User: A binding site on an archaeal transcriptional regulator mixes oily side chains, charged groups and a short loop between helices. How can an antibody Fv cover the greasy parts while satisfying the polar ones? These are the sequences.

Target: MNRTNQSTIIKEAINSYLDKGVTDKQDIYTKVVDELGVPRPTVRRVARDLRTELLQKIQILQSDMPKATVATTEEDE

Starting Fv: VH: EVTLKESGPALVKPTQTLTLTCTFSGFSSDTDMGALGWIRQPPGKALEWLANINYVDFKWYNPSLKNRLTISKDTSKNQVVLTMTNMDPVDTATYYCARLLVSKDTVWGQGTMVTVSS VL: DIQMTQSPSSLSASVGDRVTITCLASEDIDNYLAWYQQKPGKAPKLLIYAASNLQSGVPSRFSGSGSGTDYTLTISSLQPEDFATYYCQQGDNYPWTFGGGTKVEIK

This is the structural model for those sequences.
Amino acid sequence: MNRTNQSTIIKEAINSYLDKGVTDKQDIYTKVVDELGVPRPTVRRVARDLRTELLQKIQILQSDMPKATVATTEEDE
Amino acid sequence: EVTLKESGPALVKPTQTLTLTCTFSGFSSDTDMGALGWIRQPPGKALEWLANINYVDFKWYNPSLKNRLTISKDTSKNQVVLTMTNMDPVDTATYYCARLLVSKDTVWGQGTMVTVSS
Amino acid sequence: DIQMTQSPSSLSASVGDRVTITCLASEDIDNYLAWYQQKPGKAPKLLIYAASNLQSGVPSRFSGSGSGTDYTLTISSLQPEDFATYYCQQGDNYPWTFGGGTKVEIK
């Protein structure tokens, strides 16, 4: 394994389960833990980062919209 | 069916390095492999997790033993390998290869007894 | 490290008895807890995963309950083949840790 960032691989796994139609966030986290063996708190943090990243991309593509308030930094349950 | 089989020496002298090999079969994909690891059990005592490695080469070690453990895999041979340095009689235990998951079927090897003595 | 305190360490029971074994985690493990049965000379066998889900092929007399830090394995009517040692294991965070075990013996 080259020095690929663990968070990149975790994001790819999360996206894979989203693409497969898994709708429950807690179920996605469990599936990523089962696939990669990473700690669940780590998956939760990476999922929050991914959400922030996606919201920023949506904001850019919606160039005429007012800038949204940044999502909270509180960890999801 | 998924199977795991441990191999290695039954007897190791104090200070020597233990090398254990887990040969696995029956996984339908790399993601089905998930993470494989090692657990040990001294005679009459509780189970102790040692290390895990996943199919993308992420590695985790028990912090109490981290300086003594190295885990690796050779997917061309369907093997996961654990090395443990500076063996001591207190390390005498049955060593298991396992896939321990929260929401999937757990798979354990049969275990291999390693005795550390002069 | 998440410590798992399992109790009792041993118990004696008769066939037909209801048996309860507990595990207390030193911090919230969000139901990421497994229960194993181990017979002498054998690898552990998974009974319950994610605190309350019965593994395929395990008799329905086994059940798991609890949340947060407190978890329980119950055998509703003990059978001769259930005399074994039982372990809990948390899978929430590394290092993965096991309870000390509960040996269930014939009375």

Advisor: It has to replace the water it displaces with snug packing and well-aimed hydrogen bonds. Every structure and verdict on binding here comes from computation, not experiment. HC and LC mark the binder's heavy and light chains, and residues without either label belong to the target. Numbering is sequential along each chain. Each design is built on and compared with the best so far, the incumbent.

User: What does HC W60→Y do in CDR-H2?

Advisor: It brings a large predicted loss. The tryptophan lies against the target loop at G37 and V38, whereas the tyrosine design has no reliably placed complex. The broad indole may cover this loop in a way that a phenol cannot.

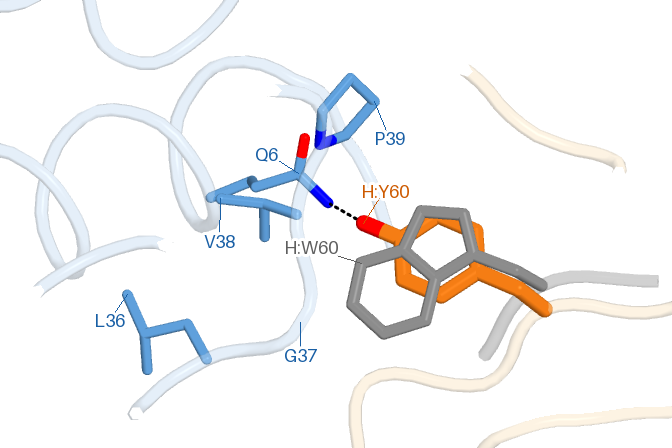
HC W60→Y near G37, V38 and P39, with the old side chain gray, the new one orange and target residues blue. Only one of the repeated predictions is pictured each time, with dashes for its possible hydrogen bonds; a bond that most other predictions lack is treated as absent in the text.

User: How about HC A35→G + HC Y55→R, in CDR-H1 and CDR-H2?

Advisor: That design comes out far behind in the prediction. The alanine only grazes E35, L36 and G37, but the tyrosine hydrogen-bonds to E35 and rests against E35 and L36. Arginine could in principle pair with the glutamate, yet no dependable binding geometry emerges, and neither substitution can be blamed alone.

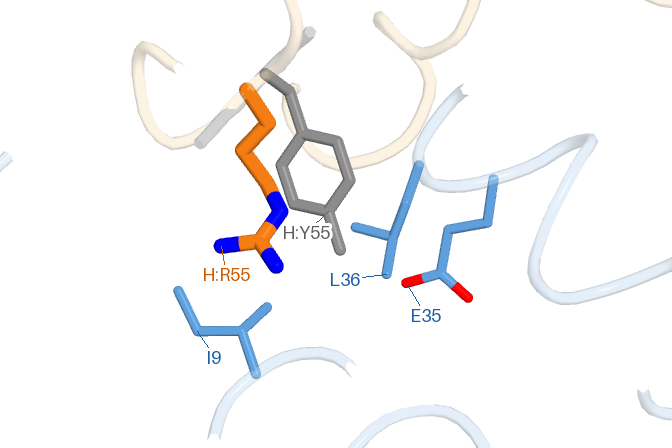
HC Y55→R, overlaid on the earlier design's pose, beside I9, E35 and L36.

User: And HC V56→L + HC S103→N, in CDR-H2 and CDR-H3?

Advisor: The calculation strongly disfavors the pair. Leucine meets I9 as valine does. Asparagine keeps a hydrogen bond to D34 and reaches T30, but the serine's backbone bond to D34 disappears, and HC F58 loses touch with V38. A looser hold on the aspartate may contribute, though the two substitutions are not separated.

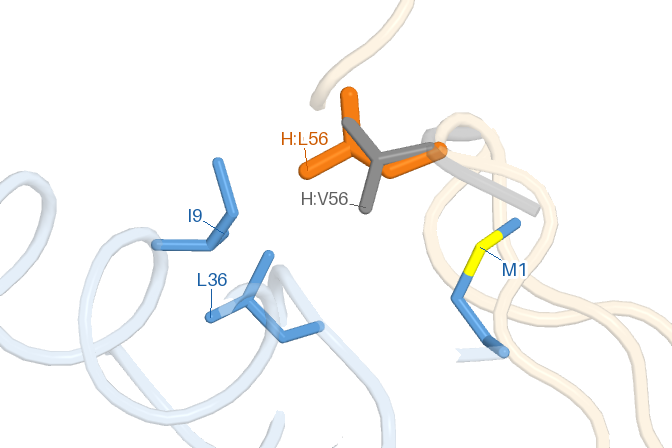
HC V56→L with target M1, I9 and L36.

User: What happens with LC Y94→W in CDR-L3?

Advisor: It is predicted to diminish binding greatly. Tyrosine hydrogen-bonds to the backbone of G37 and sits against G37 and P39. With tryptophan, the model cannot settle on a complex. Glycine leaves its backbone accessible, and tyrosine's shape and hydroxyl probably suit that opening better than a bulkier ring.

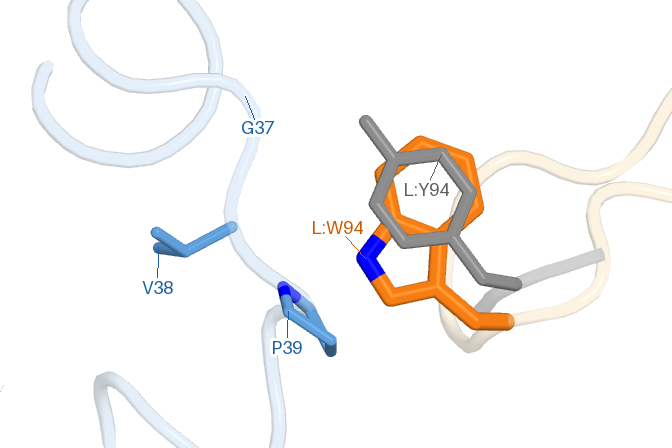
LC Y94→W beside target G37, V38 and P39.

User: What about HC F58→Q in CDR-H2?

Advisor: This is a predicted loss. Phenylalanine nestles among M1, Q6, I9 and V38, while glutamine merely brushes Q6, I9, L36 and V38. A backbone hydrogen bond appears between LC D92 and R40, but apparently cannot make up for leaving a largely hydrophobic patch poorly covered.

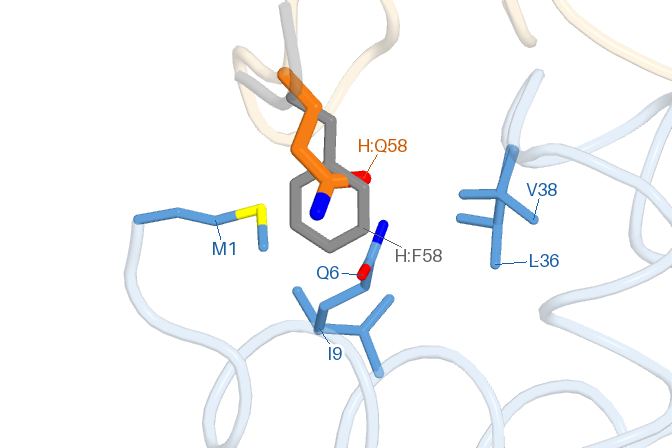
HC F58→Q among target M1, Q6, I9, L36 and V38.

User: How does HC S103→T + LC Y94→L fare?

Advisor: It falls far behind the incumbent, still the starting Fv, in the prediction. The original residues hydrogen-bond to D34 and G37 respectively, and the new arrangement is too uncertain to describe. Threonine adds a branch and leucine lacks a hydroxyl, so either or both could be responsible.

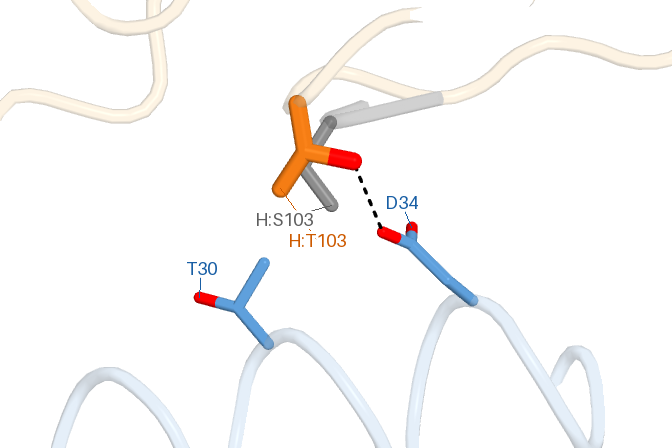
HC S103→T near target T30 and D34.

User: What of HC V56→L + HC F58→W?

Advisor: The pair is predicted to boost binding and becomes the incumbent. Leucine preserves the contact with I9. Tryptophan retains Q6, I9 and V38, and adds I10 and L36 while giving up M1. Elsewhere, LC D92 gains a backbone-to-backbone hydrogen bond with R40, and LC N93 reaches P41. The larger ring plausibly fills the hydrophobic patch more fully, but the credit belongs to the pair, and both substitutions carry forward.

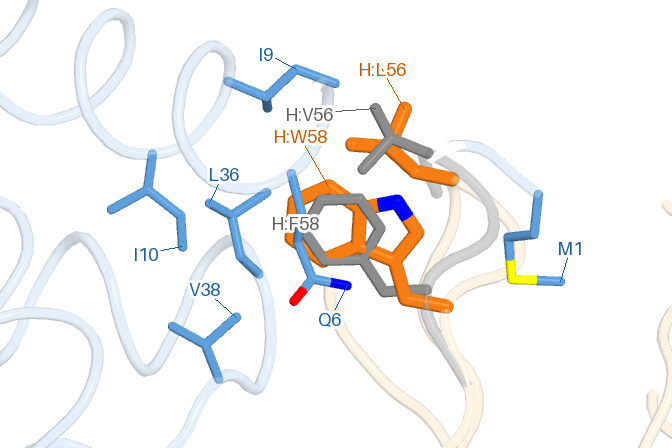
HC V56→L + HC F58→W with target M1, Q6, I9, I10, L36 and V38.

User: And HC W58→L + LC D92→Q, the latter in CDR-L3?

Advisor: The result is a large predicted loss. Leucine touches just M1 and I9, abandoning most of the surface under the tryptophan. Glutamine keeps the backbone bond with R40 and picks up P41, which LC N93 loses. The reduced hydrophobic cover is a likely cause, although removing a negative charge near R40 may matter too.

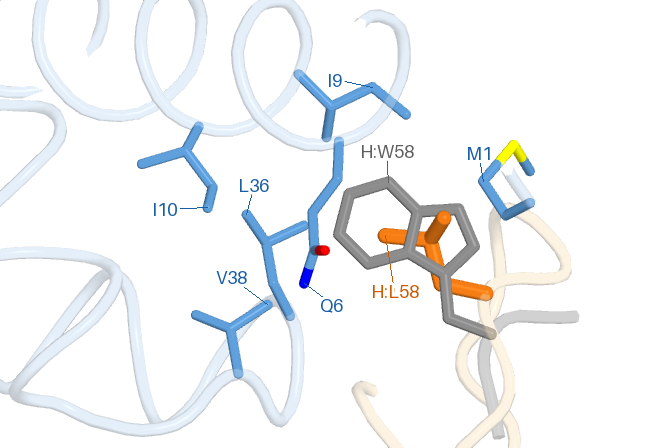
HC W58→L among target M1, Q6, I9, I10, L36 and V38.

User: What does HC N54→M do in CDR-H2?

Advisor: It is heavily disfavored by the calculation. Asparagine lies against L36 and hydrogen-bonds to its backbone, while methionine yields no trustworthy placement. The longer side chain cannot donate that bond, which suggests this spot needs a compact polar partner despite the oily leucine beside it.

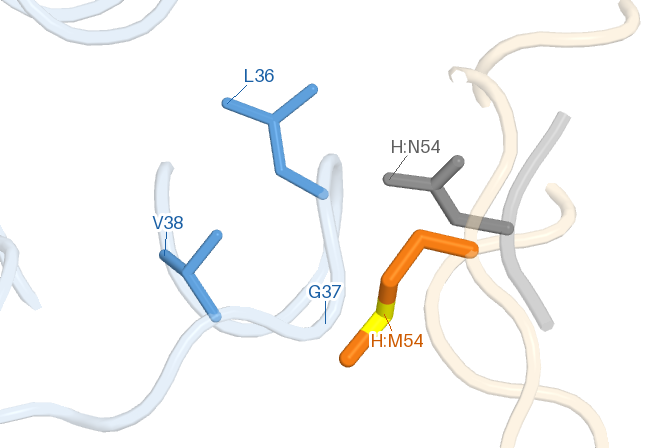
HC N54→M, overlaid on the earlier design's pose, near L36, G37 and V38.

User: How about HC W60→F?

Advisor: It comes out behind in the prediction. Phenylalanine touches G37 and V38 just as tryptophan does, so the contacts alone do not explain the drop. Taken with the tyrosine result, it hints that a single ring covers the loop less well.

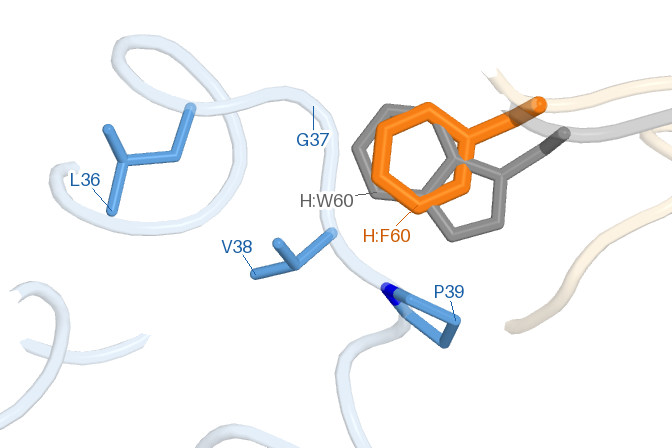
HC W60→F beside target L36, G37, V38 and P39.

User: And HC W60→H + LC Y94→M?

Advisor: Together they are predicted to diminish binding. Histidine stays against V38 and trades tryptophan's packing on G37 for a hydrogen bond to that residue's backbone. Methionine contacts V38 and P39 but forfeits tyrosine's bond to G37. Moving the hydrogen bond to the other chain seems not to compensate for losing two large aromatics.

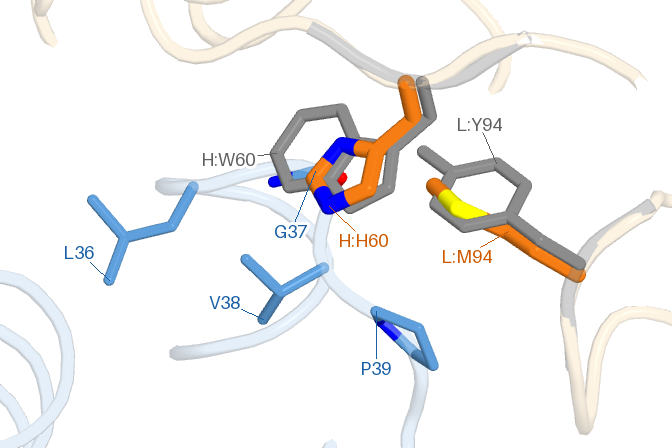
HC W60→H + LC Y94→M around target L36, G37, V38 and P39.

User: What happens with LC D30→S in CDR-L1?

Advisor: It gives a predicted gain and is carried forward in the new incumbent. Aspartate forms a salt bridge with R40, and serine replaces it with a hydrogen bond while staying against the arginine. LC Y32 gives up its own hydrogen bond to R40, bonds to the backbone of T30 and settles against T30 and V33. The benefit may therefore be indirect, with a small neutral residue letting its neighbor engage the target helix.

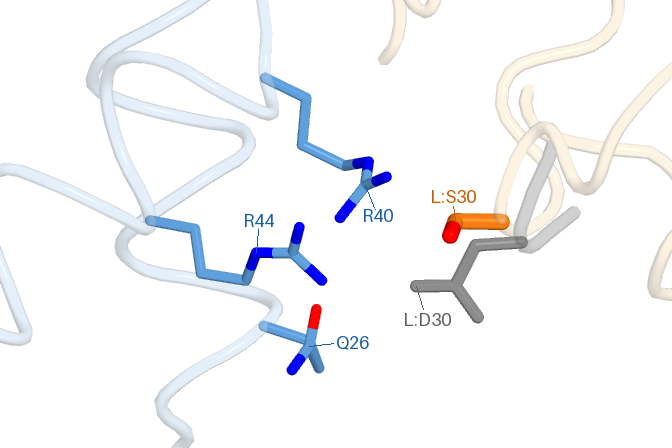
LC D30→S with target Q26, R40 and R44.

User: What about HC K104→P in CDR-H3?

Advisor: The calculation disfavors it. Lysine only skims D34, and proline makes no lasting contact. However, HC S103 loses its backbone bond to D34, HC V102 leaves T30, and HC W58 leaves I10. Proline restricts the backbone and lacks an amide hydrogen, so it probably distorts the loop that presents its neighbors.

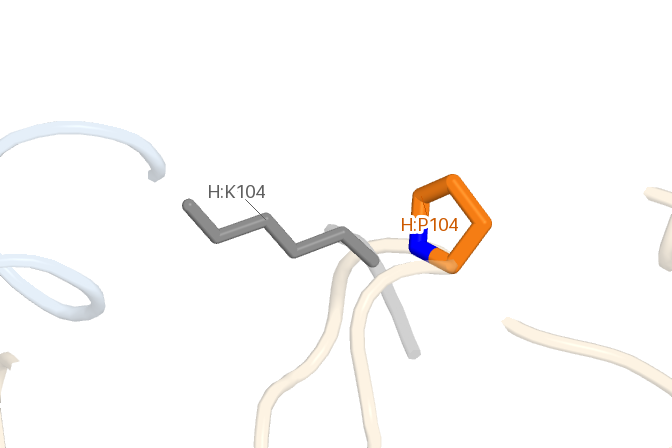
HC K104→P, with no target residue close enough to draw.

User: How does HC A35→T + HC W58→I fare?

Advisor: A large predicted loss follows. In the incumbent, alanine just reaches G37, and tryptophan covers M1, Q6, I9, I10 and V38. The new design has no convincing docked arrangement. Isoleucine is hydrophobic but lacks a broad flat face, and threonine might crowd the target loop, though their effects cannot be untangled.

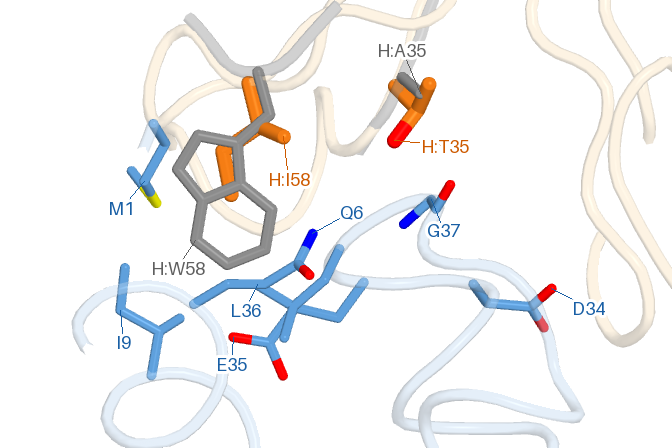
HC A35→T + HC W58→I with target M1, Q6, I9 and D34 through G37.

User: And HC L36→I + HC K104→P, in CDR-H1 and CDR-H3?

Advisor: This design lands far behind in the prediction. Neither position has a firm target contact before or after. LC Y32 regains its hydrogen bond to R40, but HC T31 leaves E35, and HC V102 loses both T30 and its backbone bond to D34. Since the drop exceeds that of proline alone, isoleucine appears to add harm in this pairing, perhaps by shifting the support beneath the loops.

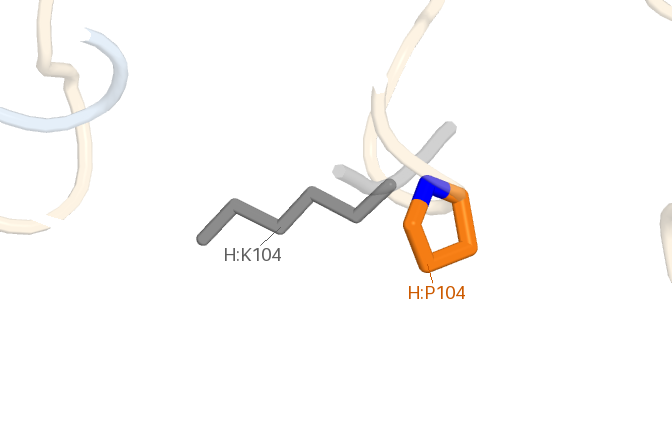
HC K104→P, without any target residue near enough to show.

User: Which design is best overall?

Advisor: The one carrying HC V56→L + HC F58→W + LC D30→S. It comes out far ahead of the starting Fv in the prediction, with a confidently modelled interface.

Its sequence: VH: EVTLKESGPALVKPTQTLTLTCTFSGFSSDTDMGALGWIRQPPGKALEWLANINYLDWKWYNPSLKNRLTISKDTSKNQVVLTMTNMDPVDTATYYCARLLVSKDTVWGQGTMVTVSS VL: DIQMTQSPSSLSASVGDRVTITCLASEDISNYLAWYQQKPGKAPKLLIYAASNLQSGVPSRFSGSGSGTDYTLTISSLQPEDFATYYCQQGDNYPWTFGGGTKVEIK

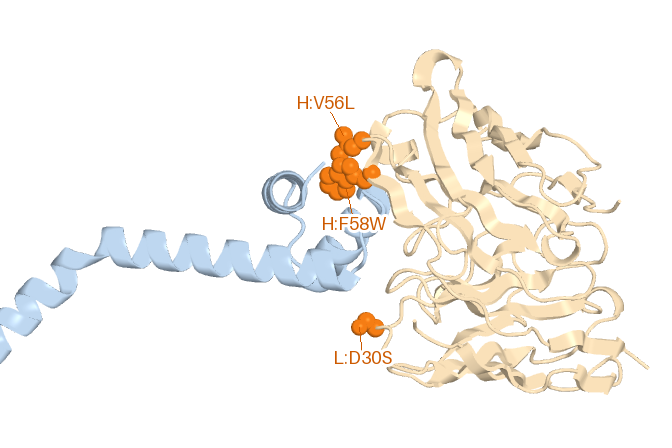
The whole final complex, with the target pale blue, the binder pale orange and side chains that differ from the start as orange spheres.

User: So what does this target want from a binder?

Advisor: The predictions favor a broad aromatic, HC W58, over the patch around I9, I10 and V38, accompanied by aliphatic HC L56. Along the target loop, they favor the indole of HC W60 and the phenol of LC Y94, which bonds to the G37 backbone.

At the adjoining helix, the favored design supplies precise hydrogen bonds: compact HC N54 to the L36 backbone, aromatic HC Y55 to E35, and small HC S103 and the HC V102 backbone to D34. Near R40, neutral LC S30 is preferred to aspartate, with LC D92 providing a salt bridge and LC Y32 engaging T30 and V33.

The calculation argues against smaller rings at HC 60, nonaromatic residues at HC 58, methionine at HC 54 and replacing the tyrosine at LC 94. It also disfavors proline at HC 104, where a residue with almost no contact of its own seems to keep its neighbors in place.